A minibinder against a Pseudomonas FecR domain

A phenylalanine on one strand of the target, ringed by hydrophobic side chains from the binder, is the landmark of this site. The target is a FecR domain-containing protein from Pseudomonas aeruginosa, and the binder has 64 residues.

Target: TTSQHARPLAEDTGIPQIALRAGQVESYVLKRKSDHDRFQVLTPVGVLGVRGTHFRARTEDGQALTEVLDGRVAVNRELTSDDLPLNGRRPARKAAQAEPDEDVLVDARRGLKVKPQGELTPVDLLPAPQLRGQGGEHGESPVWKLYLAPLHGAKRYRAQVASDPDFLRIQQERFSSTPEVSFSGLKAAFYHVRLSAFDNDGLEGETSVYDILYYPRGGSAR

Starting binder: DDDDDLTVYLRISFDEDTSVNLKLRFSPDKVKAEPSSPDGGEKLTSDIVDKLKEIIPFNKKLEI

Predicted complex (target, then binder):
Amino acid sequence: TTSQHARPLAEDTGIPQIALRAGQVESYVLKRKSDHDRFQVLTPVGVLGVRGTHFRARTEDGQALTEVLDGRVAVNRELTSDDLPLNGRRPARKAAQAEPDEDVLVDARRGLKVKPQGELTPVDLLPAPQLRGQGGEHGESPVWKLYLAPLHGAKRYRAQVASDPDFLRIQQERFSSTPEVSFSGLKAAFYHVRLSAFDNDGLEGETSVYDILYYPRGGSAR
Amino acid sequence: DDDDDLTVYLRISFDEDTSVNLKLRFSPDKVKAEPSSPDGGEKLTSDIVDKLKEIIPFNKKLEI
């Protein structure tokens, strides 16, 4: 790396910042002493100013997507990951004068697809899927089935199975275009199951969590 | 932990094969990164550490 010549932007504000130039982040718990302090996630297309305890952000295909599960995110396209002092680089250019962008606020239970240009219009997230029941197949290759209540507007359902309540170690993850999700190869164990659904924009909605004891030896109706 | 510092618990997925669960603690001059694991034994690989260095501004010291 070359020598540093420019003053870091983060030092001036004191606001905790991370860059998300690609990939995804989900915050499960954000411990905060004061509600007026902010955490920022900077993407190539804008900054996400977070005031909350639960949100998601991802950068893909030249866009950023954010879902707010609890709290609020302020989105602004004037500041991007290119403005952070990463790899010893100074921000590239003088801001375009005259026309500052105002923040777009994404409240809890809403999401936003952020494109480099165009309107930024938050939308309601799909509600958490509801588990209607479970079933399965016994035999040589047992299958555990979860039956969900159909959710209007859901393009796809996601189910995650973990042995810990914070979903730090996900055992299996399944996607389904119908309100039925199947798992195979799971050991008999107590599992935490997390469910969500995606809308047509690709935004992942709210999450429901169920604690279930699974035994694959079920040749019976239960 | 220090009540004045911001603590963020997060799962970062860098790609389909690379993700990590972290506790990040932001102080005025550093960011402490600890892995979050249900077993307590998870370690940050050098690949993950290199990726973390690309997301933390250089004006902060990354502490593992």

That phenylalanine is target F39. Beside it, the binder's first strand pairs with target residues Q24 to Y28. All structures here are modelled, and every effect comes from a computed rating of the interface, not from measurement. Each variant is compared with the parent, the best design so far.

The first variant combines L6W and S13L on the first strand. Binder L6 packs against target P16, R32 and F39, while S13 pairs its backbone with target Q24. The combination is predicted to be damaging. L13 keeps its pairing and adds packing on Q24, but W6 trades R32 and F39 for D37. The indole may be too large for this spot.

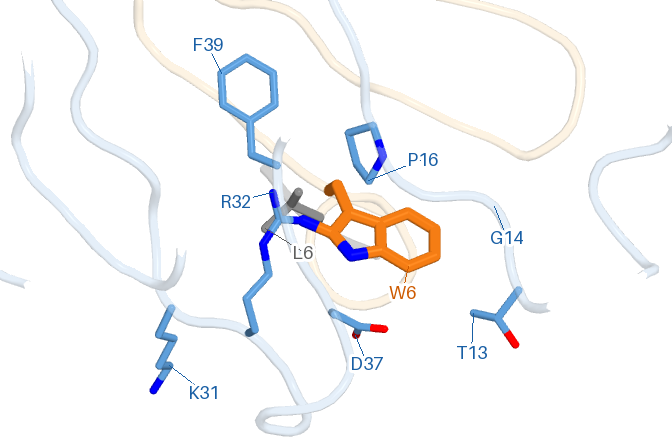
L6W near target P16, R32, D37 and F39, with the old side chain gray, the new one orange and target residues blue. Here and below, any dashes link polar atoms that lie close in one sampled model; some don't hold up in repeat predictions, and the text doesn't count them.

Next come R11L and F26M. Binder R11 pairs its backbone with target E26, and F26, on the second strand, rests on target P16 and F39. This variant is expected to be a much weaker binder. Both positions keep their partners, so the contacts do not explain the drop.

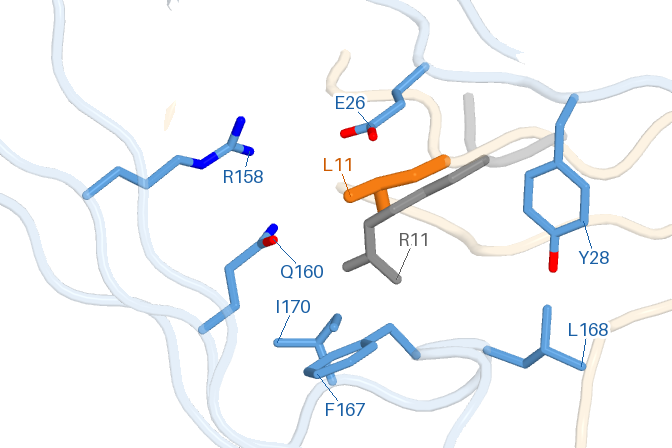
R11L with target E26, Y28, R158 and I170.

D5I and F26L alter a loop aspartate that grazes target R32 and the same ring over P16 and F39. Together they are expected to hurt. I5 gains packing on target P16 and a backbone bond to K33, and L26 retains the ring's partners. Both variants lacking F26 suffer, which hints that an aromatic fits best, though neither isolates it.

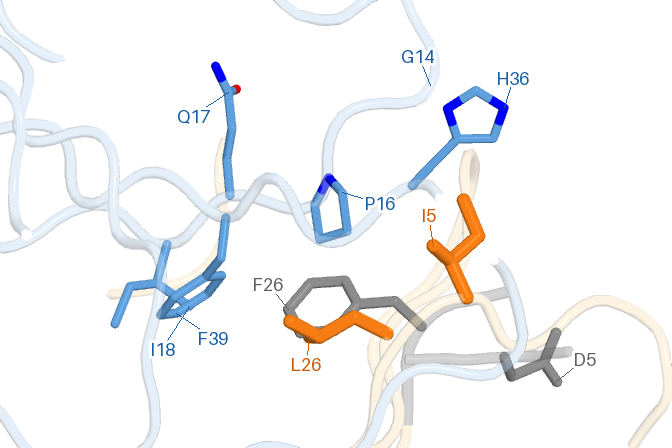
F26L and D5I near target P16, I18, H36 and F39.

L24Y replaces a second-strand leucine that only brushes target I18. It is predicted to be harmful. The tyrosine finds no stable partner, and distant binder contacts with target R169, L168 and P85 disappear. Its bulk may disturb the binder's own packing.

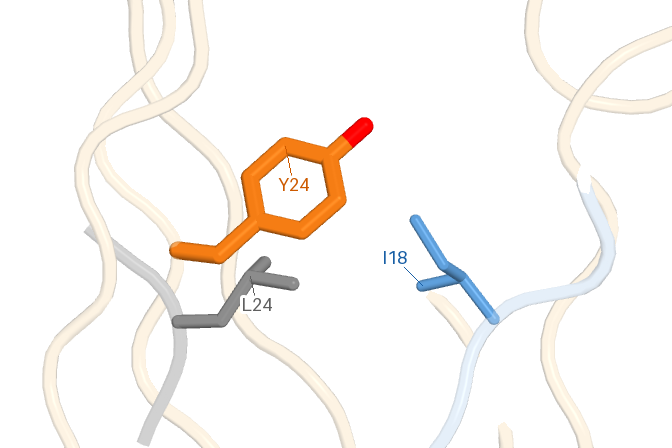
L24Y beside target I18.

E54D shortens a helix glutamate that forms a salt bridge and a backbone hydrogen bond with target R21. The replacement is predicted to be tolerated, and the parent stays. D54 bonds to target N87 instead, so the bridge seems dispensable or compensated.

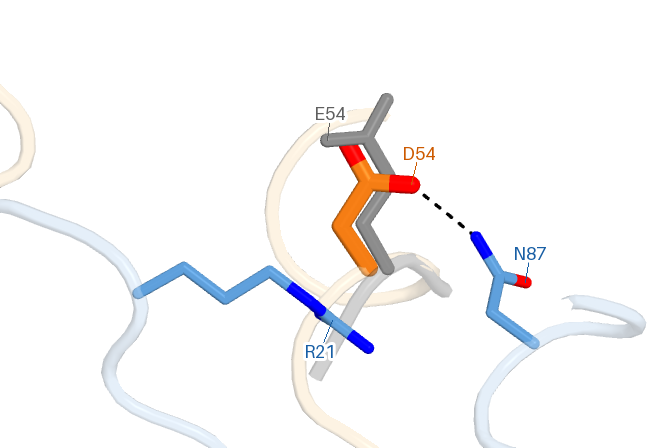
E54D with target R21 and N87.

I56Y and F58Y fall in the binder's fourth strand. I56 lightly touches target I18 and L86, while F58 pairs with P85 and packs on P85, L86 and G88. The variant is expected to reduce affinity. The binder shifts, Y56 only skims I18, and Y58 has no lasting contact. Larger, more polar side chains may fit poorly here.

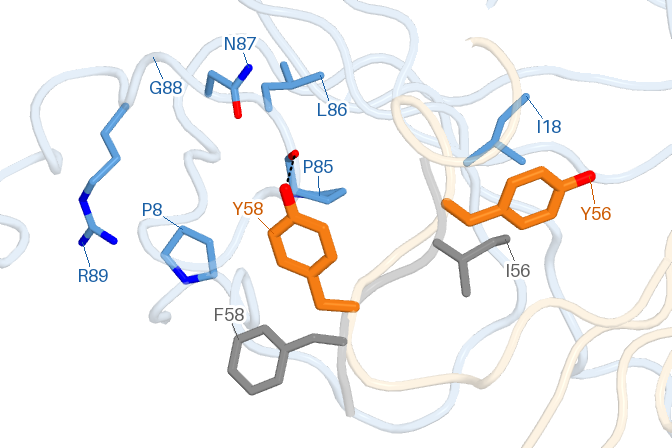
F58Y and I56Y near target I18, P85, L86 and G88.

P57G removes a proline between those positions, which packs on target Q17, L84 and P85. It is predicted to be advantageous and makes the new parent. G57 pairs its backbone with target A19, taking over from binder I55. Elsewhere, binder R11 and E16 gain salt bridges to target E173 and R156, although R11 also nears the like-charged R158. Proline has no amide hydrogen to donate, so its removal probably lets the strand pair in a better register.

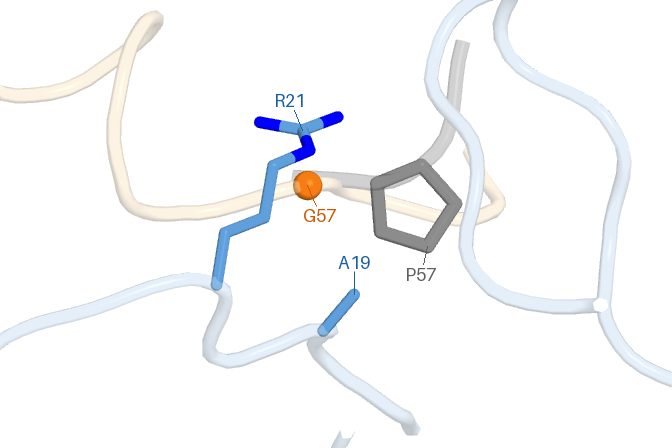
P57G near target A19 and R21, with the old binder laid onto the new pose.

S13T and G57A enlarge residues whose backbones pair with target Q24 and A19. They are predicted to be harmless but bring no gain, and are not kept. Both pairings survive, consistent with position 57 needing a free backbone amide more than glycine itself.

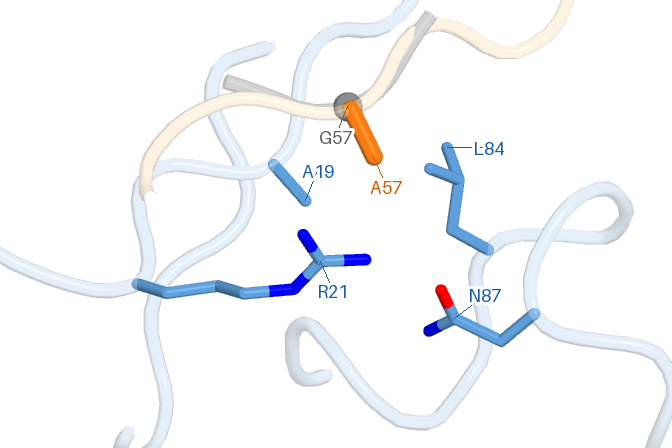
G57A with target A19, R21 and L84.

K53M changes a helix lysine with a backbone hydrogen bond to target R21. Affinity is expected to stay about level, and the parent stands. Methionine makes the same bond, which apparently does not need the charge.

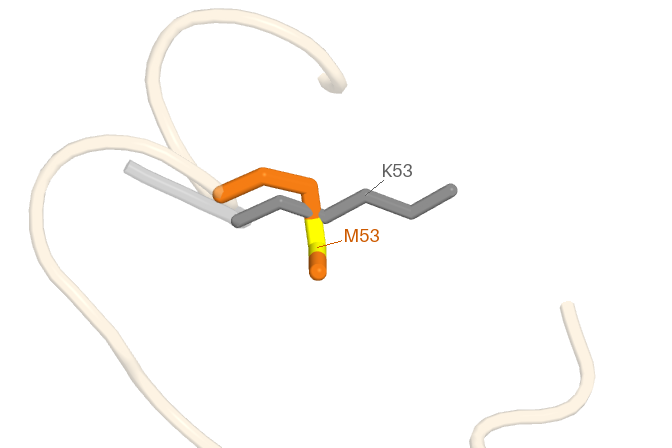
K53M, with no target residue near enough to draw.

L10Q and S36L act on separate patches. Binder L10 packs on target S27, and S36, in a loop, barely reaches target L168. The pair is expected to enhance affinity and is carried forward. Q10 hydrogen-bonds to S27 and packs on V25, while L36 lies against target R169. An amide plausibly suits the serine hydroxyl, and leucine the arginine's aliphatic stem, but either replacement could be responsible.

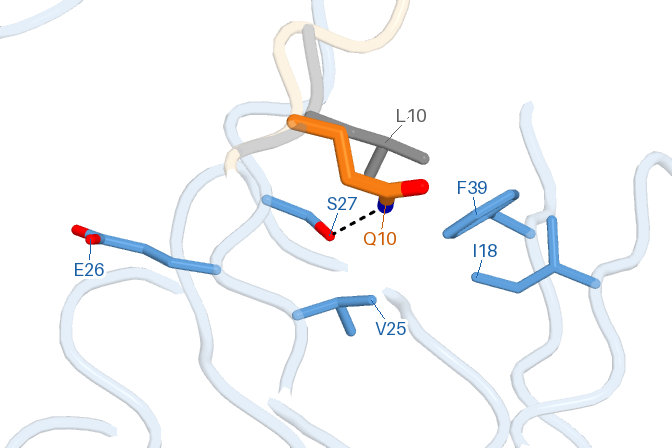
L10Q among target I18, V25, S27 and F39.

I55V comes with N59M. In this parent, binder I55 pairs with target R21 and packs on A22, and N59 rests on Q17 while bonding to the backbones of I15 and Q17. The predicted effect is neutral, so neither is kept. V55 preserves its contacts, and M59 exchanges hydrogen bonds for packing on Q17 and A19, perhaps an even trade.

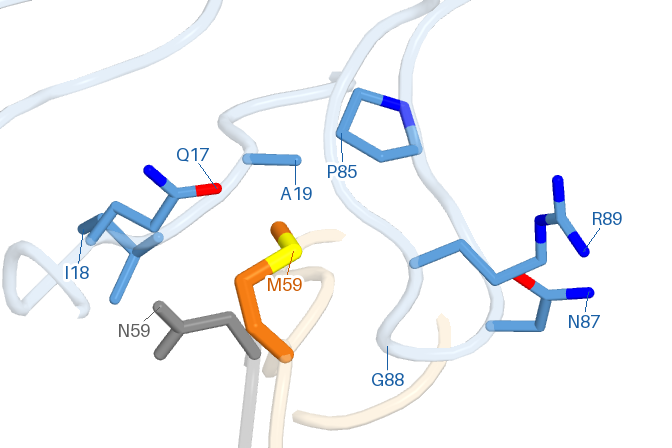
N59M with target Q17, I18 and A19.

I55V returns with T7I and K61P. Binder I55 again meets target R21 and A22, T7 pairs with and packs on target L30, and K61 has no steady partner. The set is predicted to be tolerated, leaving the parent unchanged. I7 keeps its hold on L30, and V55 loses A22 but stays paired with R21. P61 remains clear of the target. Backbone pairing seems to matter most here.

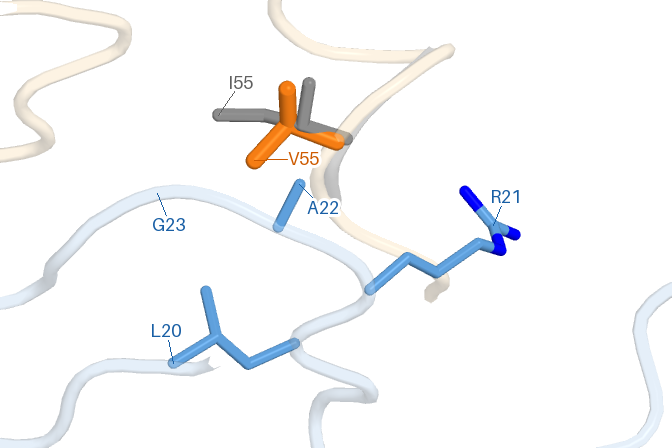
I55V beside target L20, R21 and A22.

D4N neutralizes a loop aspartate with a backbone bond to target R32. It is expected neither to help nor to hurt, and is set aside. N4 only grazes R32 and H36, but binder D5 picks up a backbone bond to R32, possibly compensating.

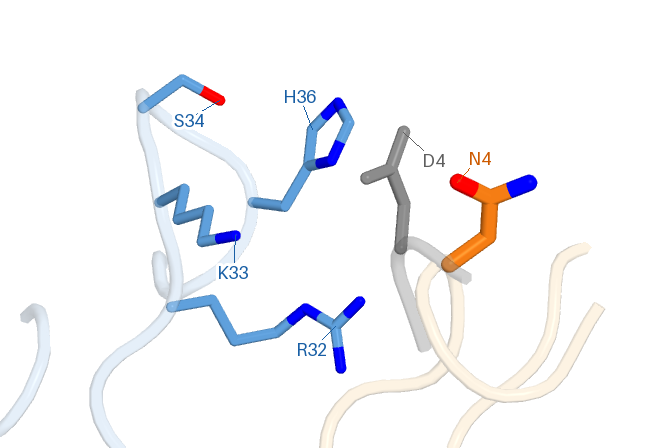
D4N near target R32, K33 and H36.

D5A, S37T and K60R all lie in loops. Binder D5 skims target R32, S37 has a backbone bond to R169, and K60 hardly meets G14. This variant is expected to be a stronger binder and becomes the parent. A5 gains a backbone bond to R32, T37 keeps the one to R169, and R60 bonds to the G14 backbone and packs on P16. Binder N59 also pairs with target Q17. Arginine's reach may help secure this edge, though the credit cannot be divided.

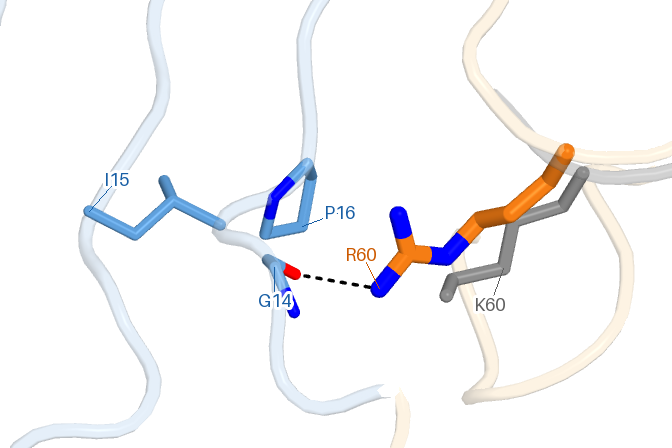
K60R with target G14, I15 and P16.

V8E, E54Q and N59L are made together. Binder V8 packs on target V29 and F39, E54 has a backbone bond to R21, and N59 bonds to I15 and Q17 while packing on P16, Q17 and L84. The result is predicted to be severely damaging. The binder shifts, leaving E8 with only F39, Q54 barely at R21 and L59 with only packing on Q17. Binder T7 also unpairs from target L30. Since earlier replacements at 54 and 59 are tolerated, a charge in the hydrophobic patch is the likeliest cause, though it is not tested alone.

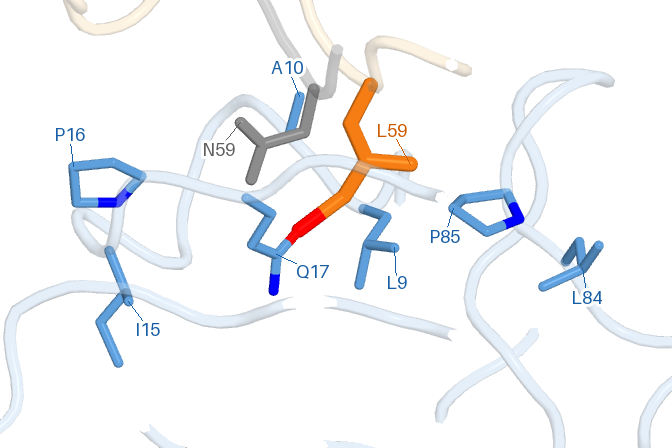
N59L near target I15, P16, Q17 and L84.

The best design carries D5A, L10Q, S36L, S37T, P57G and K60R. It has a confidently modelled interface and is predicted to bind far better than the start.

Final binder: DDDDALTVYQRISFDEDTSVNLKLRFSPDKVKAEPLTPDGGEKLTSDIVDKLKEIIGFNRKLEI

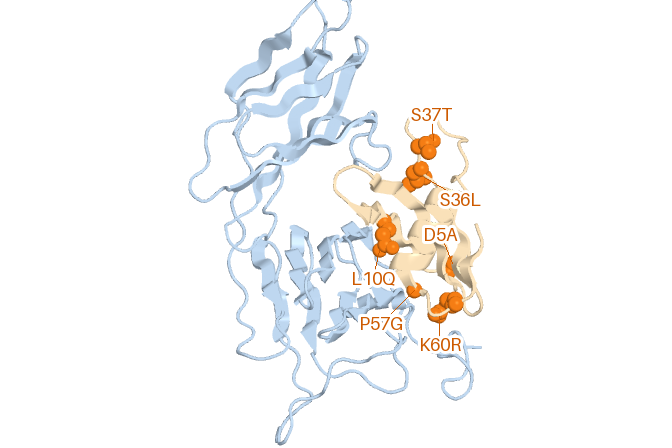
The final complex, with the target pale blue, the binder pale orange and side chains that differ from the start as orange spheres.

The predictions favor a binder that pairs backbones along two stretches of this target: binder positions 7 to 13 against target Q24 to L30, and 55 to 59 against Q17 to R21. Position 57 should offer a backbone amide, as glycine or alanine does. The patch around target P16, V29 and F39 appears to want the hydrophobic L6, V8 and F26, with binder I56 and F58 covering target I18.

Around that core, the favored design has glutamine at 10 for target S27, leucine at 36 against L168 and R169, and arginine at 60 for the G14 backbone. Binder R11 and E16 supply charges complementary to target E173 and R156. Positions 4, 53, 54 and 55 look forgiving. The predictions argue against proline at 57 and tyrosine at 24. Less certainly, because these come in combinations, they discourage a charge at 8, tryptophan at 6, tyrosines at 56 and 58, and giving up R11 or F26.